Engineer: The target is a bacterial DUF3489 domain-containing protein, possibly just one domain of it: MRIYVIGNDGITLCREPLATVTEGEIAVTSKEELQAAPLSGKRLLALWNALPGVEKRKKVGDRAVLIDELWSAIEALPDPEPEPDPESEPDAKRPSKQDAVIAMLRRPEGATVHEVASAMGSQRHTVRGLFSGTLKKKLGLTLASAQEERGRVYRIAEPATA

The starting nanobody, numbered sequentially, is: QVQLVESGGGLVQAGASLRLSCAASGSPIFAYNSRMGWYRQAPGKQRELVAAIRSRGGTTNYADSVKGRFTISRDRAKNMVYLQMNSLKPEDTAVYYCNFRLRGLIGNIDSWGQGTQVTVSS

The predicted pose of the binder on its target:
């Protein structure tokens, strides 16, 4: 279900039944409802000119034609994307340095402190702090280590009960 | 269109808890794919994010300074958003604002409440 709520500052999309609308707002679900709505030609023109990518108009012209064209354009608009999270990962598709380190430690080969430091562009003591402070204490990850030919190798062990 | 009213602020001792409420009116805010948030502004400082929650799915986001102490939540039936503030510190002293954000088909909505004062004495 798509309900178009025409407000003072634009059009919002509601996908659930509305029990009420704010005074001054108009909810429509069809072209027929848009045509019957108490909207002036001037207001309809303003809505047309607010659409992305349209050729701007100075006159209302034929009201029925304007409504027909406006409705078709509104229906063709993609649903709006959600407002982004504030301070969300700027790139949810791109892992943070922390996520990249976790991924390295989850590989079967694991990683040494030196290898992680090189990958992060950081000094070794920074990496050790990340392991003990962030990964272990904040995130609750269990790090196992073993001495191997290339050095002490760390891996994230899955807790038996977590 | 959306009107937001905060409540629940006050004066408390360090280590105490408070629960802030944000009542939304004029629109069923959880009928939209929107984001609610709590921001705060201490005297002489810029307004900063405290916590945010999505209306759909309930995904939360927190400032590092409040993680583990503050919890944002919602009540869809009451059209309400809450901020539970535990282990309060003098540094948490600020005016707390509720915010509603929604991207529309045409235009965007960014509504703010009037704010509620939280004061944490040492």
């Amino acid at each position: 279900m798509r309900i178009y709520v025409i407000g003072n500052d634009g059009i919002t999309l509601c996908r659930e039944p509305l029990a009420t609308v704010t005074e001054g707002e108009i909810a429509v679900t069809s072209k027929e409802e848009l045509q019957a709505a108490p909207l002036s030609g001037k207001r309809l023109l303003a809505l047309w000119n607010a659409l992305p990518g349209v050729e701007k108009r100075k006159k209302v012209g034929d009201r029925a034609v304007l409504i027909d064209e406006l409705w078709s354009a509104i229906e063709a608009l993609p649903d709006p994307e959600p407002e982004p999270d504030p301070e969300s990962e700027p790139d949810a598709k791109r892992p943070s340095k922390q996520d990249a380190v976790i991924a390295m430690l989850r590989r079967p080969e694991g990683a040494t402190v030196h290898e992680v430091a090189s990958a992060m562009g950081s000094q070794r003591h920074t990496v050790r702090g990340l392991f003990s402070g962030t990964l272990k204490k904040k995130l609750g990850l269990t790090l196992a280590s073993a001495q191997e030919e290339r050095g002490r190798v760390y891996r994230i062990a899955e807790p038996a009960t977590a | 269109q959306v009107q937001l009213v905060e409540s629940g602020g006050g004066l408390v001792q360090a280590g105490a808890s408070l629960r802030l409420s944000c009542a939304a009116s004029g629109s069923p805010i959880f009928a939209y794919n929107s984001r609610m948030g709590w921001y705060r502004q201490a005297p002489g400082k810029q307004r900063e994010l405290v916590a945010a929650i999505r209306s759909r799915g309930g995904t939360t986001n927190y400032a590092d300074s409040v993680k583990g102490r503050f919890t944002i939540s919602r009540d869809r039936a009451k059209n309400m958003v809450y901020l539970q503030m535990n282990s309060l510190k003098p540094e948490d002293t600020a005016v707390y604002y509720c915010n509603f954000r929604l991207r529309g088909l045409i235009g965007n909505i960014d509504s703010w409440g009037q704010g509620t004062q939280v004061t944490v004495s040492s």

Where does it sit?

Analyst: Its CDR1 and CDR3 meet the target's strand from Ile11 to Cys14, while several of its arginines face an acidic, proline-rich target loop around Glu83. All structures and effects on binding here are computed, not measured.

Engineer: With Tyr32 to Trp and Arg101 to His, is binding stronger or weaker?

Analyst: Much weaker, by prediction, with no reliable pose. Tyr32 in CDR1 rests on the target's Thr12, Leu13 and Cys14, and Arg101 in CDR3 pairs with its Glu83. Extra bulk or lost charge could be responsible.

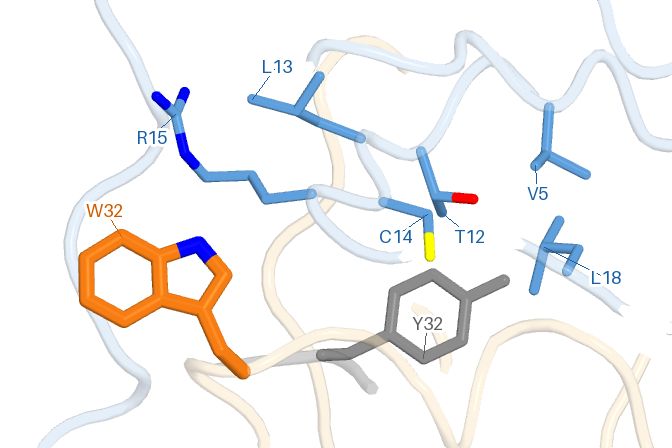
Tyr32 to Trp is overlaid on the earlier pose near target Thr12 to Cys14, with the old side chain gray, the new orange and target residues blue. In every panel, a dashed line is a polar contact in that particular model; the text goes by what most predictions agree on, which may be fewer bonds.

Engineer: Which way would Ser34 to Ala with Gly107 to Arg move binding?

Analyst: Downward, in the model, and the pose becomes uncertain. Ser34 has no lasting contact, and Gly107 only grazes the target's Asp9. Arginine might suit that acid, but CDR3 may need glycine's flexibility; neither edit is isolated.

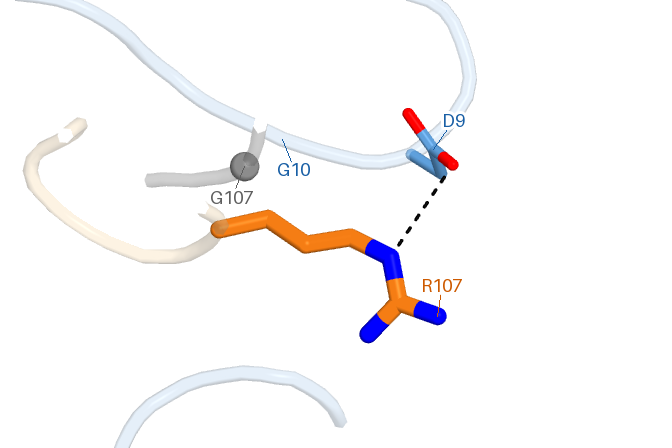
Gly107 to Arg is shown near target Asp9 and Gly10.

Engineer: Is Leu105 to Trp worth synthesizing for tighter binding?

Analyst: No, it is predicted to bind far worse, without a dependable pose. Leu105 in CDR3 nestles among the target's Tyr4, Ile11, Leu13, Leu77 and Pro80, forming a backbone hydrogen bond with Ile11. Tryptophan is probably too large for that hydrophobic pocket.

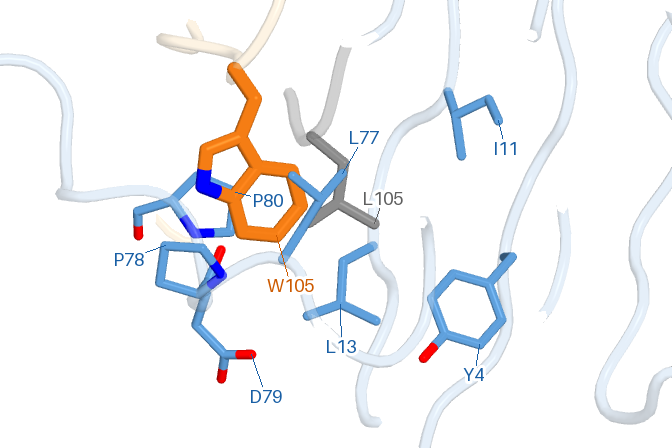
Leu105 to Trp is overlaid on the earlier pose among target Tyr4, Ile11, Leu13 and Leu77.

Engineer: What's the effect of Arg56 to Gly with Leu105 to Phe?

Analyst: Neutral, as modelled. Position 56 in CDR2 loses only a faint touch on the target's Arg15. Phe105 keeps leucine's contacts and adds the target's Thr12, so a single ring seems to fit. The starting design remains the running best.

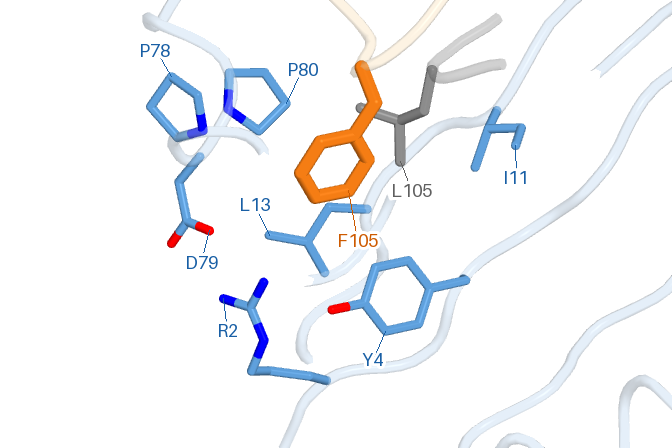
Leu105 to Phe is shown with target Tyr4, Ile11, Leu13 and Pro80.

Engineer: Suppose I introduce Pro28 to Ser and Arg54 to Ser. What happens?

Analyst: Predicted binding increases, making this the running best. In CDR1, position 28 trades packing on the target's Leu18 for a hydrogen bond to Thr12. In CDR2, position 54 gives up its bonds to the target's Glu83 and Asp85. The pose shifts, and the binder's Ser27 gains contacts with the target's Val5 and Thr22. Removing proline may free CDR1, though either edit could drive the gain.

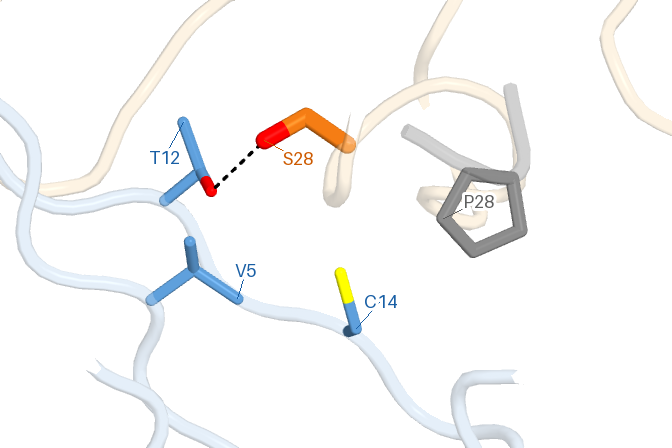
Pro28 to Ser is shown near target Val5 and Thr12, with the old binder overlaid on the new pose.

Engineer: Does Leu102 to Tyr with Gly104 to Ile come out stronger or weaker?

Analyst: Far weaker in the prediction, with no convincing pose. Leu102 lies on the target's Thr12, and Gly104 skims its Ile11, Thr12 and Pro80. A larger ring or a branched side chain could disturb CDR3 here.

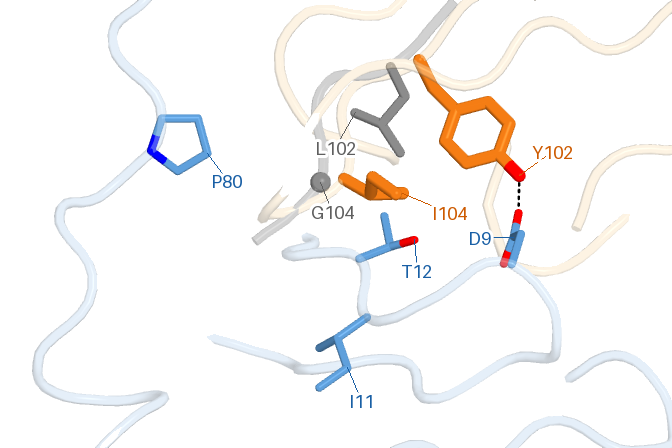
Gly104 to Ile and Leu102 to Tyr are shown near target Ile11, Thr12 and Pro80.

Engineer: In what direction, if any, would Ser54 to Lys move binding?

Analyst: Sharply downward, the model suggests. Ser54 has no stable contact, and lysine only brushes the target's Glu83 and Asp85. The pose shifts, and the binder's Ser27 loses its hold on the target's Val5 and Thr22, apparently a poor trade.

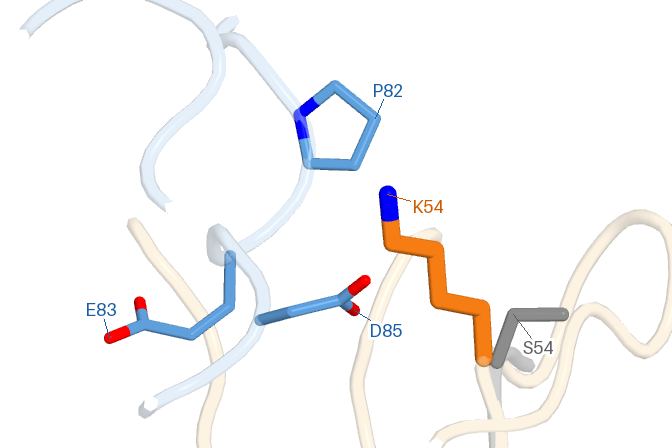
Ser54 to Lys is shown near target Glu83 and Asp85, with the old binder overlaid on the new pose.

Engineer: Would Ser27 to Thr be worth making?

Analyst: No, expected binding is much worse, and no clear pose emerges. Ser27 touches the target's Val5 and hydrogen-bonds to its Thr22 and Glu25. Threonine keeps the hydroxyl, so its added methyl probably crowds this spot.

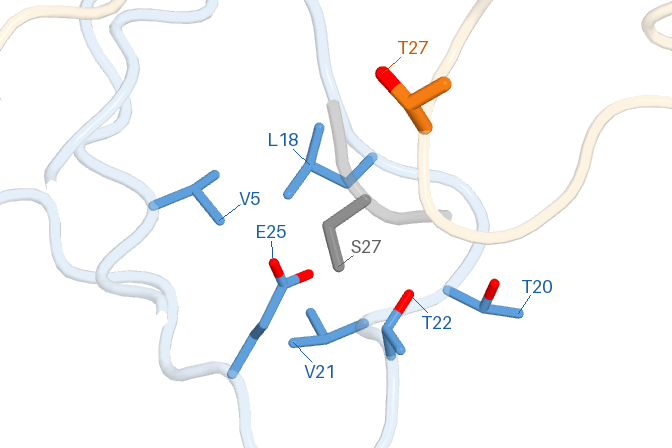
Ser27 to Thr is overlaid on the earlier pose near target Val5, Thr22 and Glu25.

Engineer: What's the effect of Tyr32 to Gly with Leu105 to Phe?

Analyst: Strongly negative, by prediction, leaving the pose unresolved. Tyr32 now lies against the target's Leu13 and Arg15 and bonds to its Pro80 backbone, which a glycine's missing side chain cannot match. Phe105 was tolerated in an earlier background, so Gly32 is the likelier cause.

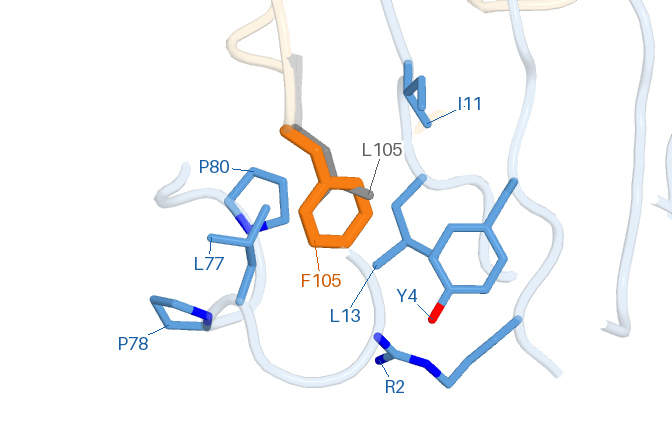
Leu105 to Phe is shown among target Tyr4, Ile11, Leu13 and Leu77.

Engineer: What happens if I combine Ser27 to Thr with Arg101 to His?

Analyst: Modelled binding drops steeply, with no trustworthy pose. Arg101 now hardly reaches the target's Glu83. Thr27 alone already unsettles the complex, so this says little about histidine.

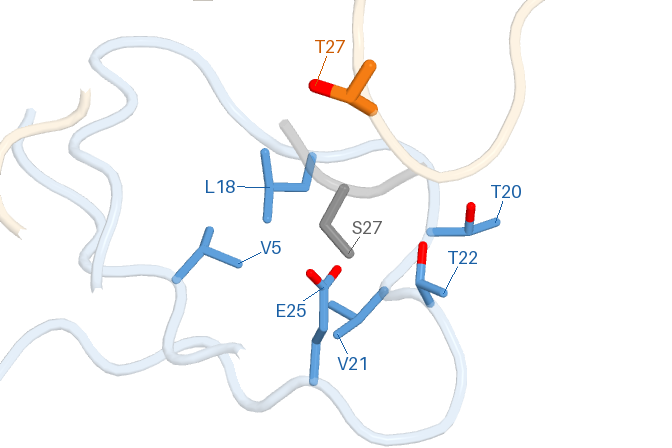
Ser27 to Thr is overlaid on the earlier pose beside target Thr22 and Glu25.

Engineer: Stronger or weaker for Gly26 to Gln?

Analyst: Weaker, as computed. Gly26 in CDR1 just grazes the target's Thr22, whereas glutamine hydrogen-bonds to its Glu25. But the pose shifts, and the binder's Gln1, Ser27 and Asn33 lose contacts with the target's Glu25, Val5 and Pro82, respectively. The new bond seems not to cover those losses.

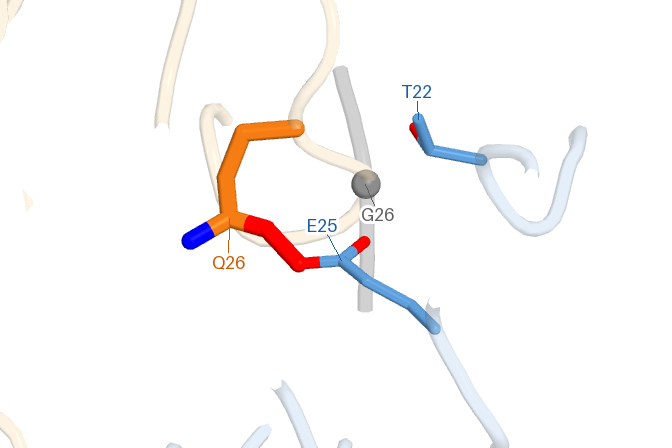
Gly26 to Gln is shown with target Thr22 and Glu25.

Engineer: Where would Gly104 to Asn take binding?

Analyst: Upward, in the prediction, giving a new running best. Where glycine made only glancing contact, asparagine packs against the target's Ile11 and Thr12 and hydrogen-bonds to its Asp9 backbone. The binder's Arg101 regains its salt bridge, although Leu105 and Ile106 lose some contacts. A compact amide may suit this spot by both packing and bonding, whereas isoleucine's side chain can only pack.

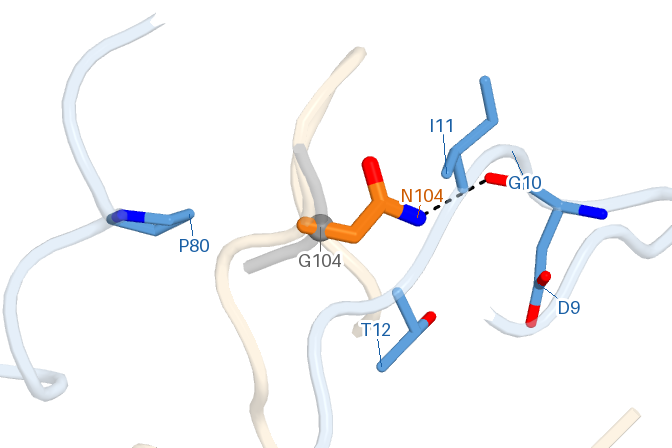
Gly104 to Asn is shown with target Asp9, Ile11 and Thr12.

Engineer: On this background, is Ser54 to Lys worth synthesizing?

Analyst: No, predicted binding is far worse, and the pose is indeterminate. Ser54 has no regular contact to lose, so the contacts don't explain it.

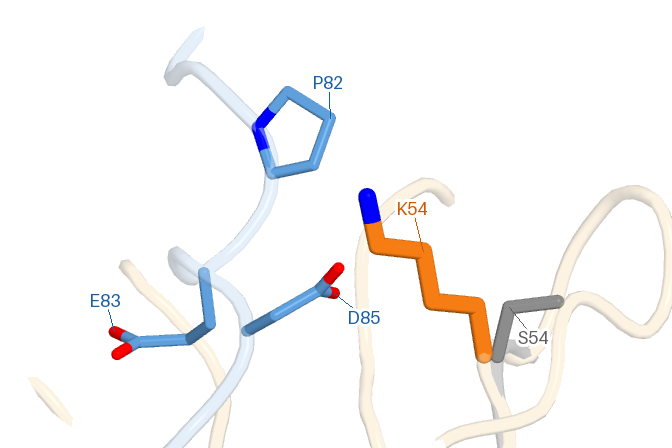
Ser54 to Lys is overlaid on the earlier pose near target Glu83 and Asp85.

Engineer: What do Ser28 to Leu and Asp110 to Asn do?

Analyst: Positive, as modelled, and this mutant becomes the running best. Leu28 swaps serine's hydrogen bond for packing on the target's Val5 and Thr12. Position 110 in CDR3, previously out of contact, lightly touches the target's Glu89. The pose shifts, and framework residues Tyr39, Arg47 and Leu49 bond to the target's backbone at Pro86, Glu89 and Glu87, respectively. Better packing or less charge repulsion could explain the gain.

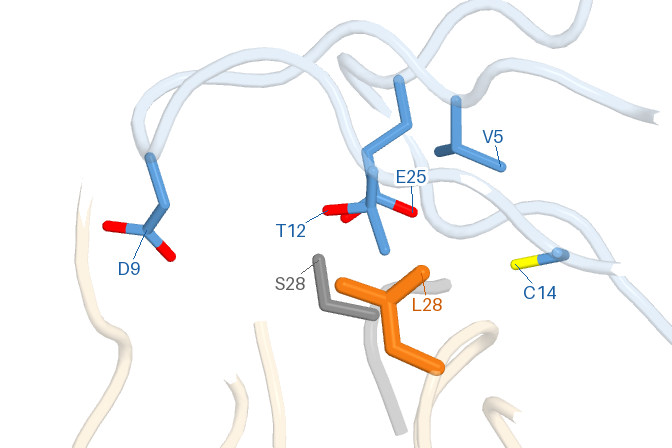
Ser28 to Leu is shown with target Val5 and Thr12.

Engineer: What happens with Thr59 to Ser?

Analyst: Predicted binding decreases. Neither residue at this CDR2 position holds the target, yet those three framework hydrogen bonds disappear. The effect looks indirect, and local contacts don't explain it.

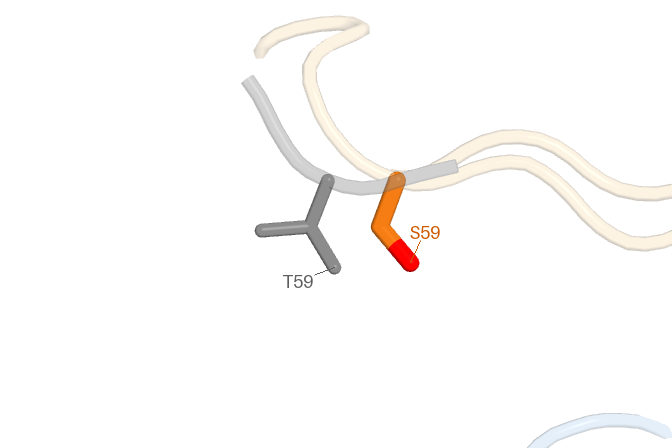
Thr59 to Ser is shown, with no target residue close enough to draw.

Engineer: And Ser54 to Lys with Thr59 to Ser: stronger or weaker?

Analyst: Weaker, the model predicts. Lys54 gains a salt bridge to the target's Asp85, while Ser59 remains out of contact. The pose shifts, and the binder's Arg35 loses its own bridge to Asp85, so lysine may merely displace it. Ser59 alone also fares worse, leaving lysine's share unclear.

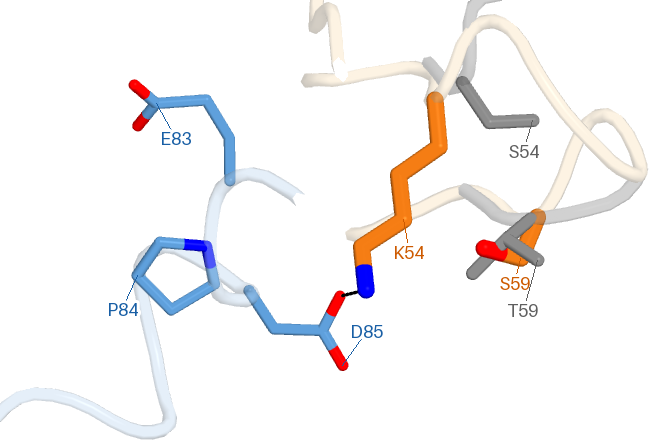
Ser54 to Lys and Thr59 to Ser are shown with target Glu83 to Asp85, the old binder overlaid on the new pose.

Engineer: Which design is best overall?

Analyst: The one carrying Leu28, Ser54, Asn104 and Asn110, predicted to bind far better than the start, with a confidently modelled interface: QVQLVESGGGLVQAGASLRLSCAASGSLIFAYNSRMGWYRQAPGKQRELVAAISSRGGTTNYADSVKGRFTISRDRAKNMVYLQMNSLKPEDTAVYYCNFRLRNLIGNINSWGQGTQVTVSS

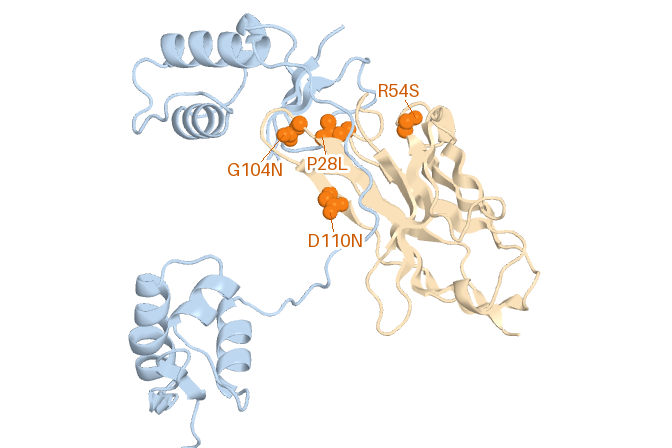
The whole final complex shows the target pale blue, the binder pale orange and side chains changed from the start as orange spheres.

Engineer: So what does this target want from a binder?

Analyst: The predictions favor a close fit along its Ile11 strand: leucine at binder position 105, with phenylalanine apparently tolerated, and a compact amide at 104. In CDR1 they favor glycine at 26, serine at 27 and leucine at 28, the last seen only alongside Asn110. Tyr32 appears worth keeping, though it is never changed alone. The target's acidic loop pairs with the binder's Arg35 and Arg101 and offers its backbone to the framework.

The predictions disfavor tryptophan at 105, threonine at 27, glutamine at 26, serine at 59 and lysine at 54. Even beside so acidic a loop, added positive charge is no assurance of better predicted binding.